The starting design is a nanobody (VHH) that sits against a peptidylprolyl isomerase mainly through CDR2 and CDR3. All structures and binding outcomes here are computed, not measured.

Target: KSPMIGDRVYVHYTGRLLNGKKFDSSLDRKEPFVFNVGKGQVIKAWDIGVCSMLKGEVCLMLCKPEYAYGSSGSPPKVPPNATLVFEKMVGL

Starting design: DVQLQESGGGSVQAGGSLTLSCTASGLDASRYYMGWYRQAPGKERELIATIDSDGDIYYKDSVQGRFIITRDNTGDNTKSTVTLQMNRLKPEDTAVYYCNTKRPLVARDTWGQGTRVTVSS

A model of the two together, with the target as the first chain:
């Protein structure tokens, strides 16, 4: 069952740059990332992409910079205009 | 969310030094990226230095080598203080300096109220 707008979702993820370098992971924190879908709480790619996932699904999500951190990036770990790759599992 | 308290700032002659301080308080404060933006009159706010939860640092080119950001966390992770040591100040460093916190993926930042720095020639 896919999440609907407003649903509270619990996501384990690892985010990497295209060169494979990790910039963030919920697994390093040993707790899932939690947010409400479609409410602008997270980068655009996540509000869009999580709605298409099923509970328990593991997927790779390629995020163009305009749906992530854009031309500003998120220094020090994410440079400007970076395409990101997320490996994610959604639990509801 | 965390709450921010800024201190420091003021006026100094060119070539001088100033120190800014910002303390983030709240649950998991040590896990936030913390940093400083500045805004000169008539210009857009610009990022000048950031230190992440791992201690990795970014500096804008125009301040690298002159500004030093450091971070000190409480053992229980409920407070994190960043200090910006600003050396060899130039008149173009004159601006309002804003402490900023963020976490990866989260769209909304938390901002301080701003601290004026004036560098006279």
């Amino acid at each position: 069952k896919s999440p609907m707008i407003g649903d509270r979702v619990y996501v384990h993820y690892t985010g990497r740059l295209l060169n494979g370098k990790k910039f963030d992971s919920s697994l390093d924190r040993k707790e899932p990332f939690v947010f409400n879908v479609g409410k602008g709480q997270v980068i655009k790619a996540w509000d869009i992409g999580v709605c298409s996932m099923l509970k328990g699904e593991v997927c790779l999500m390629l995020c163009k910079p305009e749906y992530a951190y854009g031309s500003s990036g998120s220094p020090p770990k994410v440079p400007p205009n970076a395409t990101l790759v997320f490996e994610k599992m959604v639990g509801l | 969310d965390v709450q921010l308290q800024e201190s420091g700032g003021g006026s100094v002659q060119a070539g001088g030094s100033l120190t800014l301080s910002c303390t983030a308080s709240g649950l998991d404060a040590s896990r936030y990226y913390m940093g400083w933006y500045r805004q000169a009159p008539g210009k857009e706010r610009e990022l000048i230095a950031t230190i992440d939860s791992d201690g990795d640092i970014y500096y804008k080119d125009s301040v690298q080598g002159r500004f030093i950001i450091t971070r000190d966390n409480t053992g229980d992770n409920t407070k994190s203080t960043v200090t910006l040591q600003m050396n060899r100040l130039k008149p173009e460093d004159t601006a309002v300096y804003y402490c900023n916190t963020k976490r990866p993926l989260v769209a909304r930042d938390t901002w301080g109220q701003g601290t004026r720095v004036t560098v006279s020639s």

Numbering is sequential along each chain and follows no antibody scheme. In CDR3, Leu105 nestles in a pocket formed by the target's Tyr13, Phe33, Ile43, Trp46 and Phe86, while its backbone hydrogen-bonds to target Ile43 and Tyr69. In CDR2, Tyr58 lies against the target's loop residues Pro75 and Pro76, and Asp52, Asp54 and Asp56 form salt bridges with target Lys77.

## Candidate 1

Per the model, Pro104→Arg + Ala107→Ile probably leaves recognition of the target intact. Arg104 adds a salt bridge to target Asp24 and a hydrogen bond to the Phe23 backbone, while Ile107 reaches target Ile43. Repulsion between Arg104 and the target's nearby Arg29 and Lys77 may offset these gains. The starting design remains the baseline.

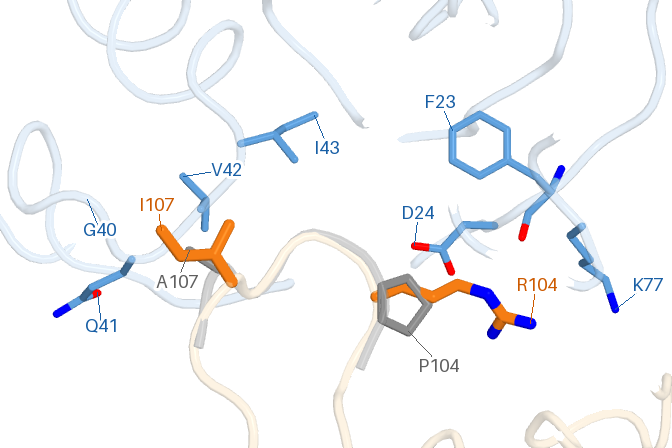
Pro104→Arg + Ala107→Ile near target Phe23, Asp24 and Ile43, with old side chains gray, new ones orange and target residues blue. Dashes in these pictures mark polar contacts in a single prediction; only those that persist from model to model count as bonds in the text.

## Candidate 2

The Asp56→Gly + Leu105→Lys variant is predicted to bind far worse and is dropped. It cannot be placed reliably on the target. Glycine removes a salt bridge to target Lys77, and lysine brings a charge to the hydrophobic pocket, so either could be responsible.

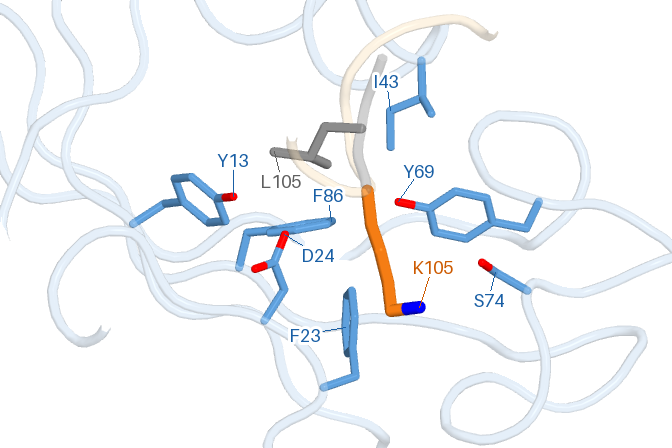
Leu105→Lys among target Tyr13, Ile43, Tyr69 and Phe86.

## Candidate 3

After Thr50→Ile + Ala107→Ile, the binder is expected to bind tighter, and this becomes the baseline. In CDR2, Thr50 only grazes the target's prolines, whereas Ile50 rests against Pro75. Ile107 keeps the backbone hydrogen bond to target Gln41 and extends its packing to Ile43. Added hydrophobic contact plausibly helps, though neither replacement is tested alone.

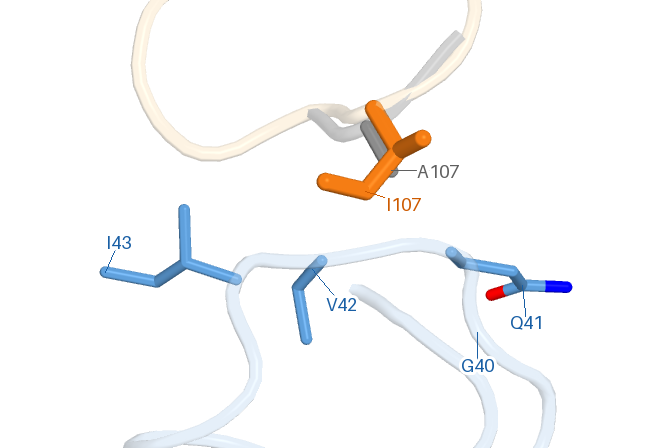
Ala107→Ile beside target Gln41, Val42 and Ile43.

## Candidate 4

The Arg103→Asn + Leu105→Tyr variant may well bind far less tightly than the baseline, by prediction, and is set aside. No dependable complex emerges. Tyrosine may be too large and polar for the leucine pocket, although the neighboring CDR3 replacement could contribute.

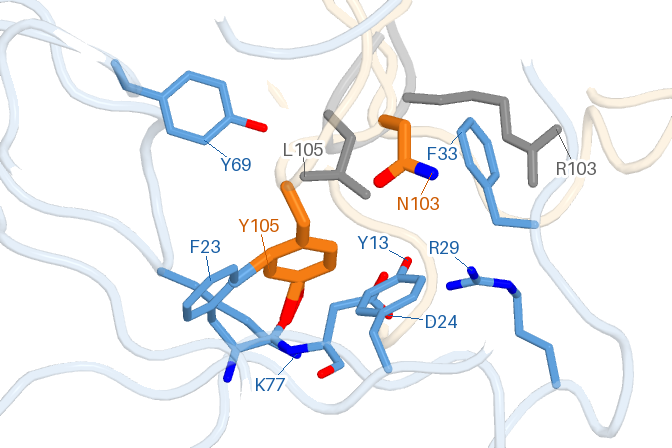
Arg103→Asn + Leu105→Tyr near target Tyr13, Arg29 and Phe33.

## Candidate 5

Per the model, Arg31→Leu + Tyr33→Asp probably impairs recognition, so the baseline stands. In CDR1, Arg31 leans on target Arg29 and Tyr33 on target Pro76. Neither new side chain keeps a steady contact, suggesting that lost packing is the cost.

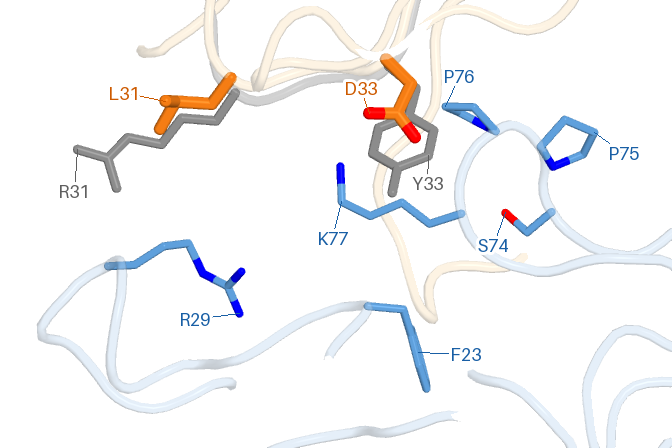
Arg31→Leu + Tyr33→Asp near target Arg29 and Pro76.

## Candidate 6

The Pro104→Asp + Ile107→Glu variant is computed to bind far worse and is discarded. Its position on the target is uncertain. In the baseline arrangement, Asp104 would face the like charge of target Asp24, and Glu107 would put a carboxylate against the target's nonpolar Val42 and Ile43.

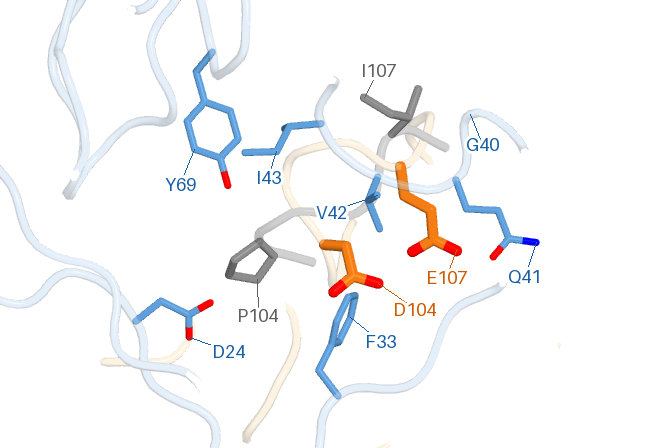
Pro104→Asp + Ile107→Glu laid onto the baseline's pose, near target Asp24, Val42 and Ile43.

## Candidate 7

After Tyr33→Met + Leu105→Trp, predicted binding is far looser, and neither is kept. The model finds no convincing fit. Tryptophan may overfill the pocket, while methionine removes the ring that touches target Pro76.

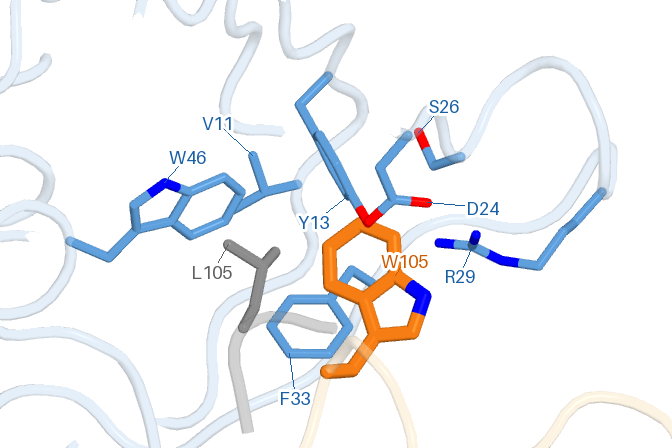
Leu105→Trp laid onto the baseline's pose, among target Tyr13, Phe33 and Trp46.

## Candidate 8

As modelled, the Arg31→His + Tyr58→Leu variant may well bind far less tightly than the baseline, which stays. With no trustworthy structure, only the old contacts offer clues: leucine may cover target Pro75 and Pro76 less well than a flat ring, and histidine may not reach target Arg29.

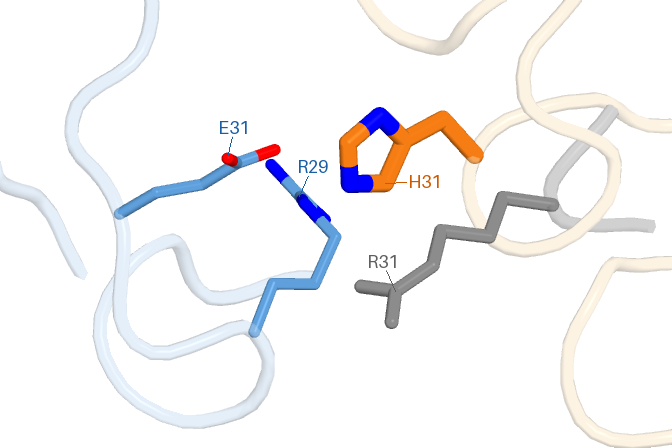
Arg31→His near target Arg29 and Glu31.

## Candidate 9

Per the model, Tyr58→Arg + Val106→Trp probably impairs recognition severely, and the pair is dropped. No clear binding mode appears. Arginine takes the aromatic face away from the target's prolines, and tryptophan may be too bulky where Val106 meets target Phe33.

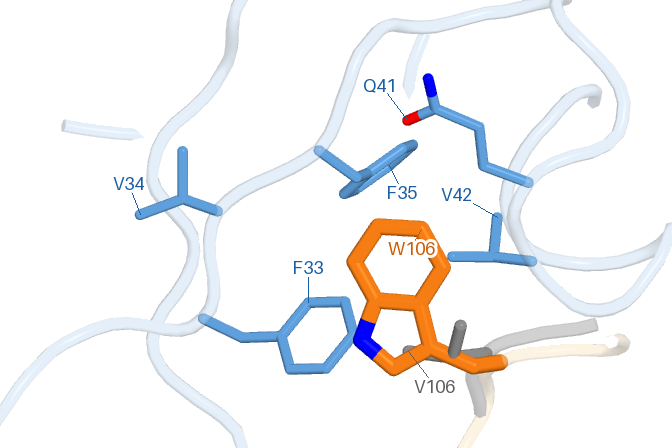
Val106→Trp beside target Phe33, Val34 and Phe35.

## Candidate 10

The Tyr33→Phe + Arg108→Ala variant is predicted to bind better and becomes the baseline. The binder's Phe33 only brushes target Ser74, Pro75 and Pro76, where tyrosine packs against Pro76. CDR3 position 108 has no lasting target contact with either side chain. The contacts do not explain the gain.

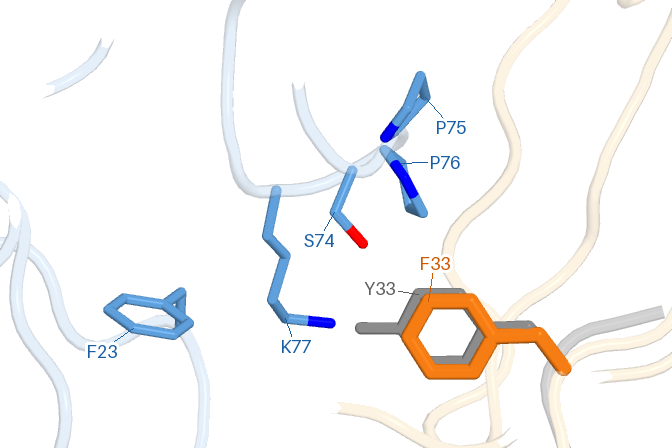
Tyr33→Phe near target Ser74, Pro75 and Pro76.

## Candidate 11

After Val106→Arg, the binder is expected to bind far more loosely, so valine stays. Arginine still touches target Phe33 and even hydrogen-bonds to the Val34 backbone. Elsewhere, binder Arg31 loses its packing against target Glu31, and binder Asp28 comes near that same acid. The cost may lie in these shifts or in placing a long, charged side chain at a nonpolar site.

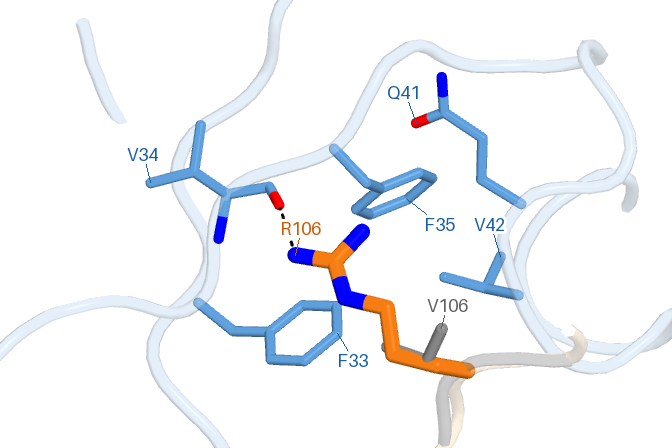
Val106→Arg beside target Phe33 and Val34.

## Candidate 12

Taken alone, Asp109→Glu may well give tighter predicted binding than the baseline, and it is carried forward. Neither acid at this CDR3 position holds a contact with the target. The gain belongs to this replacement, but the interface offers no explanation for it.

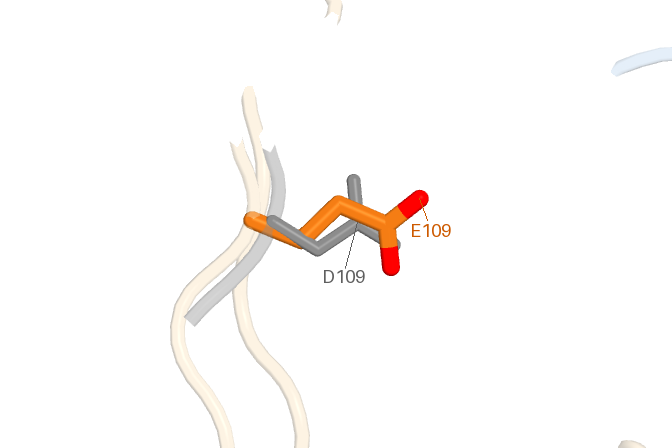
Asp109→Glu, with no target residue close enough to draw.

## Candidate 13

Per the model, Phe33→Asp + Pro104→Arg probably leaves recognition about the same, and the baseline is unchanged. Arg104 again bonds to target Asp24 and the Phe23 backbone, while lying against the like-charged Lys77. Asp33 gives up the ring's light touch on the target's proline loop. The effects may cancel, or both may be small.

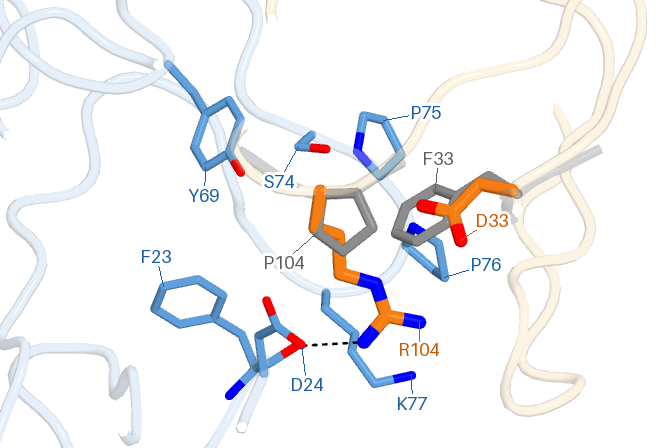
Phe33→Asp + Pro104→Arg near target Phe23, Asp24, Pro76 and Lys77.

## Candidate 14

The Arg31→Leu + Tyr58→Trp + Pro104→Arg variant is computed to bind better and becomes the baseline. Trp58 covers target Pro75 and Pro76 with a broader ring, and Arg104 adds its salt bridge to target Asp24 along with packing and a hydrogen bond at Phe23. Leu31 gives up a salt bridge to target Glu31, and framework Leu47 loses contact with target Pro75. The gains seem to outweigh the losses, but no single replacement can be credited.

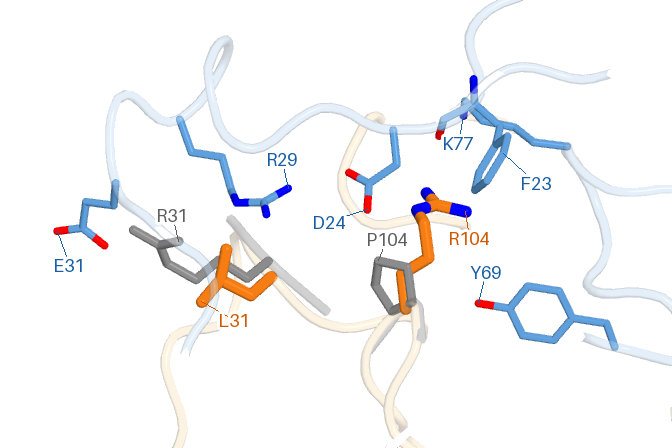
Arg31→Leu + Pro104→Arg near target Phe23, Asp24, Arg29 and Glu31.

## Candidate 15

After Phe33→Met + Arg103→Ser + Leu105→Val, modelled binding is far looser, and none is kept. The complex cannot be predicted with confidence. Binder Phe33 and Arg103 only skim the target, so suspicion falls on valine being too short for the pocket, though it is not isolated.

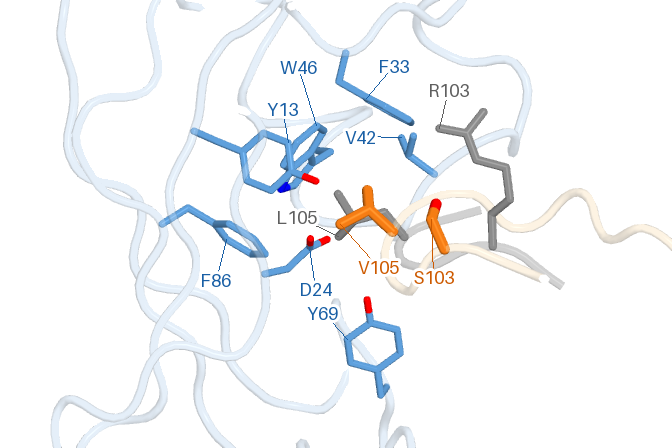
Arg103→Ser + Leu105→Val near target Tyr13, Phe33, Trp46 and Phe86.

## Candidate 16

By prediction, the Lys102→Arg + Arg104→Thr variant may well bind less tightly than the baseline, and it is not adopted. Unlike lysine, Arg102 hydrogen-bonds to target Ser74 and the Pro75 backbone, and binder Leu47 regains Pro75. Thr104 hydrogen-bonds to target Asp24 but loses the salt bridge and the Phe23 contacts, which may matter more.

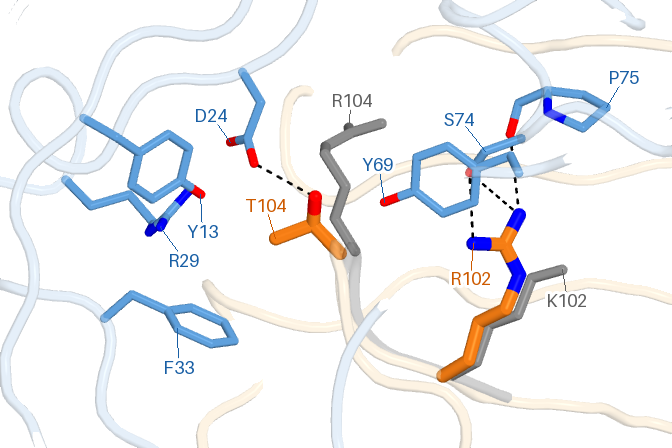
Lys102→Arg + Arg104→Thr near target Asp24, Ser74 and Pro75.

## Candidate 17

Per the model, Asp56→Arg probably impairs recognition severely, so aspartate stays. Asp56 rests on target Pro76 and pairs with Lys77, whereas the variant has no reliable placement. Reversing the charge plausibly turns attraction into repulsion.

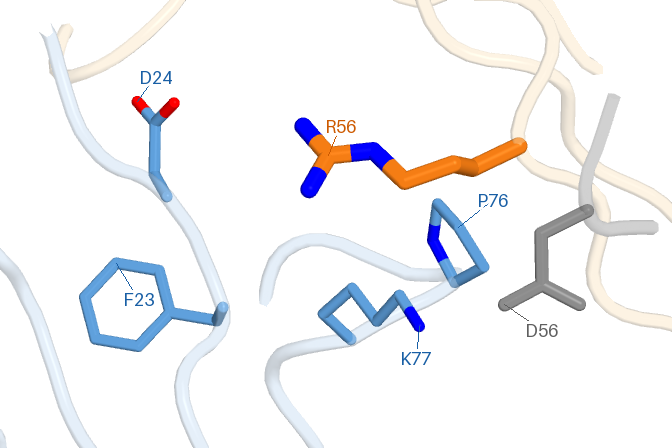
Asp56→Arg near target Pro76 and Lys77.

## The resulting design

Candidate 14 is the best overall, with a confidently modelled interface and far better predicted binding than the start. It carries Arg31→Leu + Tyr33→Phe + Thr50→Ile + Tyr58→Trp + Pro104→Arg + Ala107→Ile + Arg108→Ala + Asp109→Glu.

Final design: DVQLQESGGGSVQAGGSLTLSCTASGLDASLYFMGWYRQAPGKERELIAIIDSDGDIWYKDSVQGRFIITRDNTGDNTKSTVTLQMNRLKPEDTAVYYCNTKRRLVIAETWGQGTRVTVSS

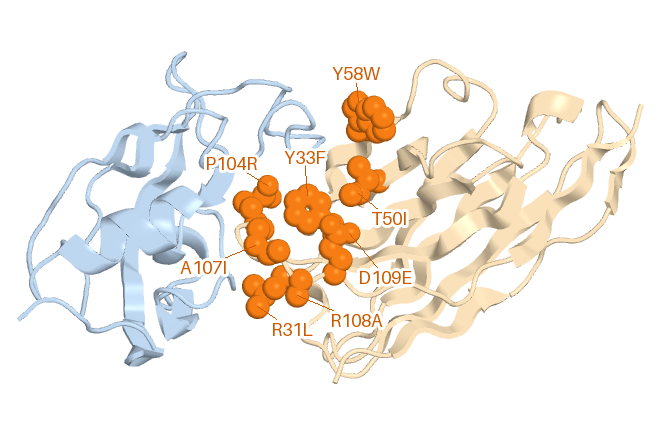
The final complex, with the target pale blue, the binder pale orange and side chains that differ from the start as orange spheres.

## What the target wants

In CDR3, the predictions favor leucine at 105 in the target's aromatic pocket, a compact nonpolar valine at 106, and isoleucine at 107 along target Gln41 and Val42. Arginine at 104 complements target Asp24, although it accompanies a gain in only one combination. In CDR2, they favor aspartates at 52, 54 and 56 around target Lys77, with isoleucine at 50 and an aromatic ring at 58 against the target's prolines. Binder Glu109, and Phe33 together with Ala108, are favored for reasons the contacts do not reveal.

The clearest thing to avoid is arginine at binder position 56 or 106. Every candidate that replaces Leu105, removes the ring at 58, or puts acids at 104 and 107 is also predicted to bind far worse, though each of those changes comes paired with others.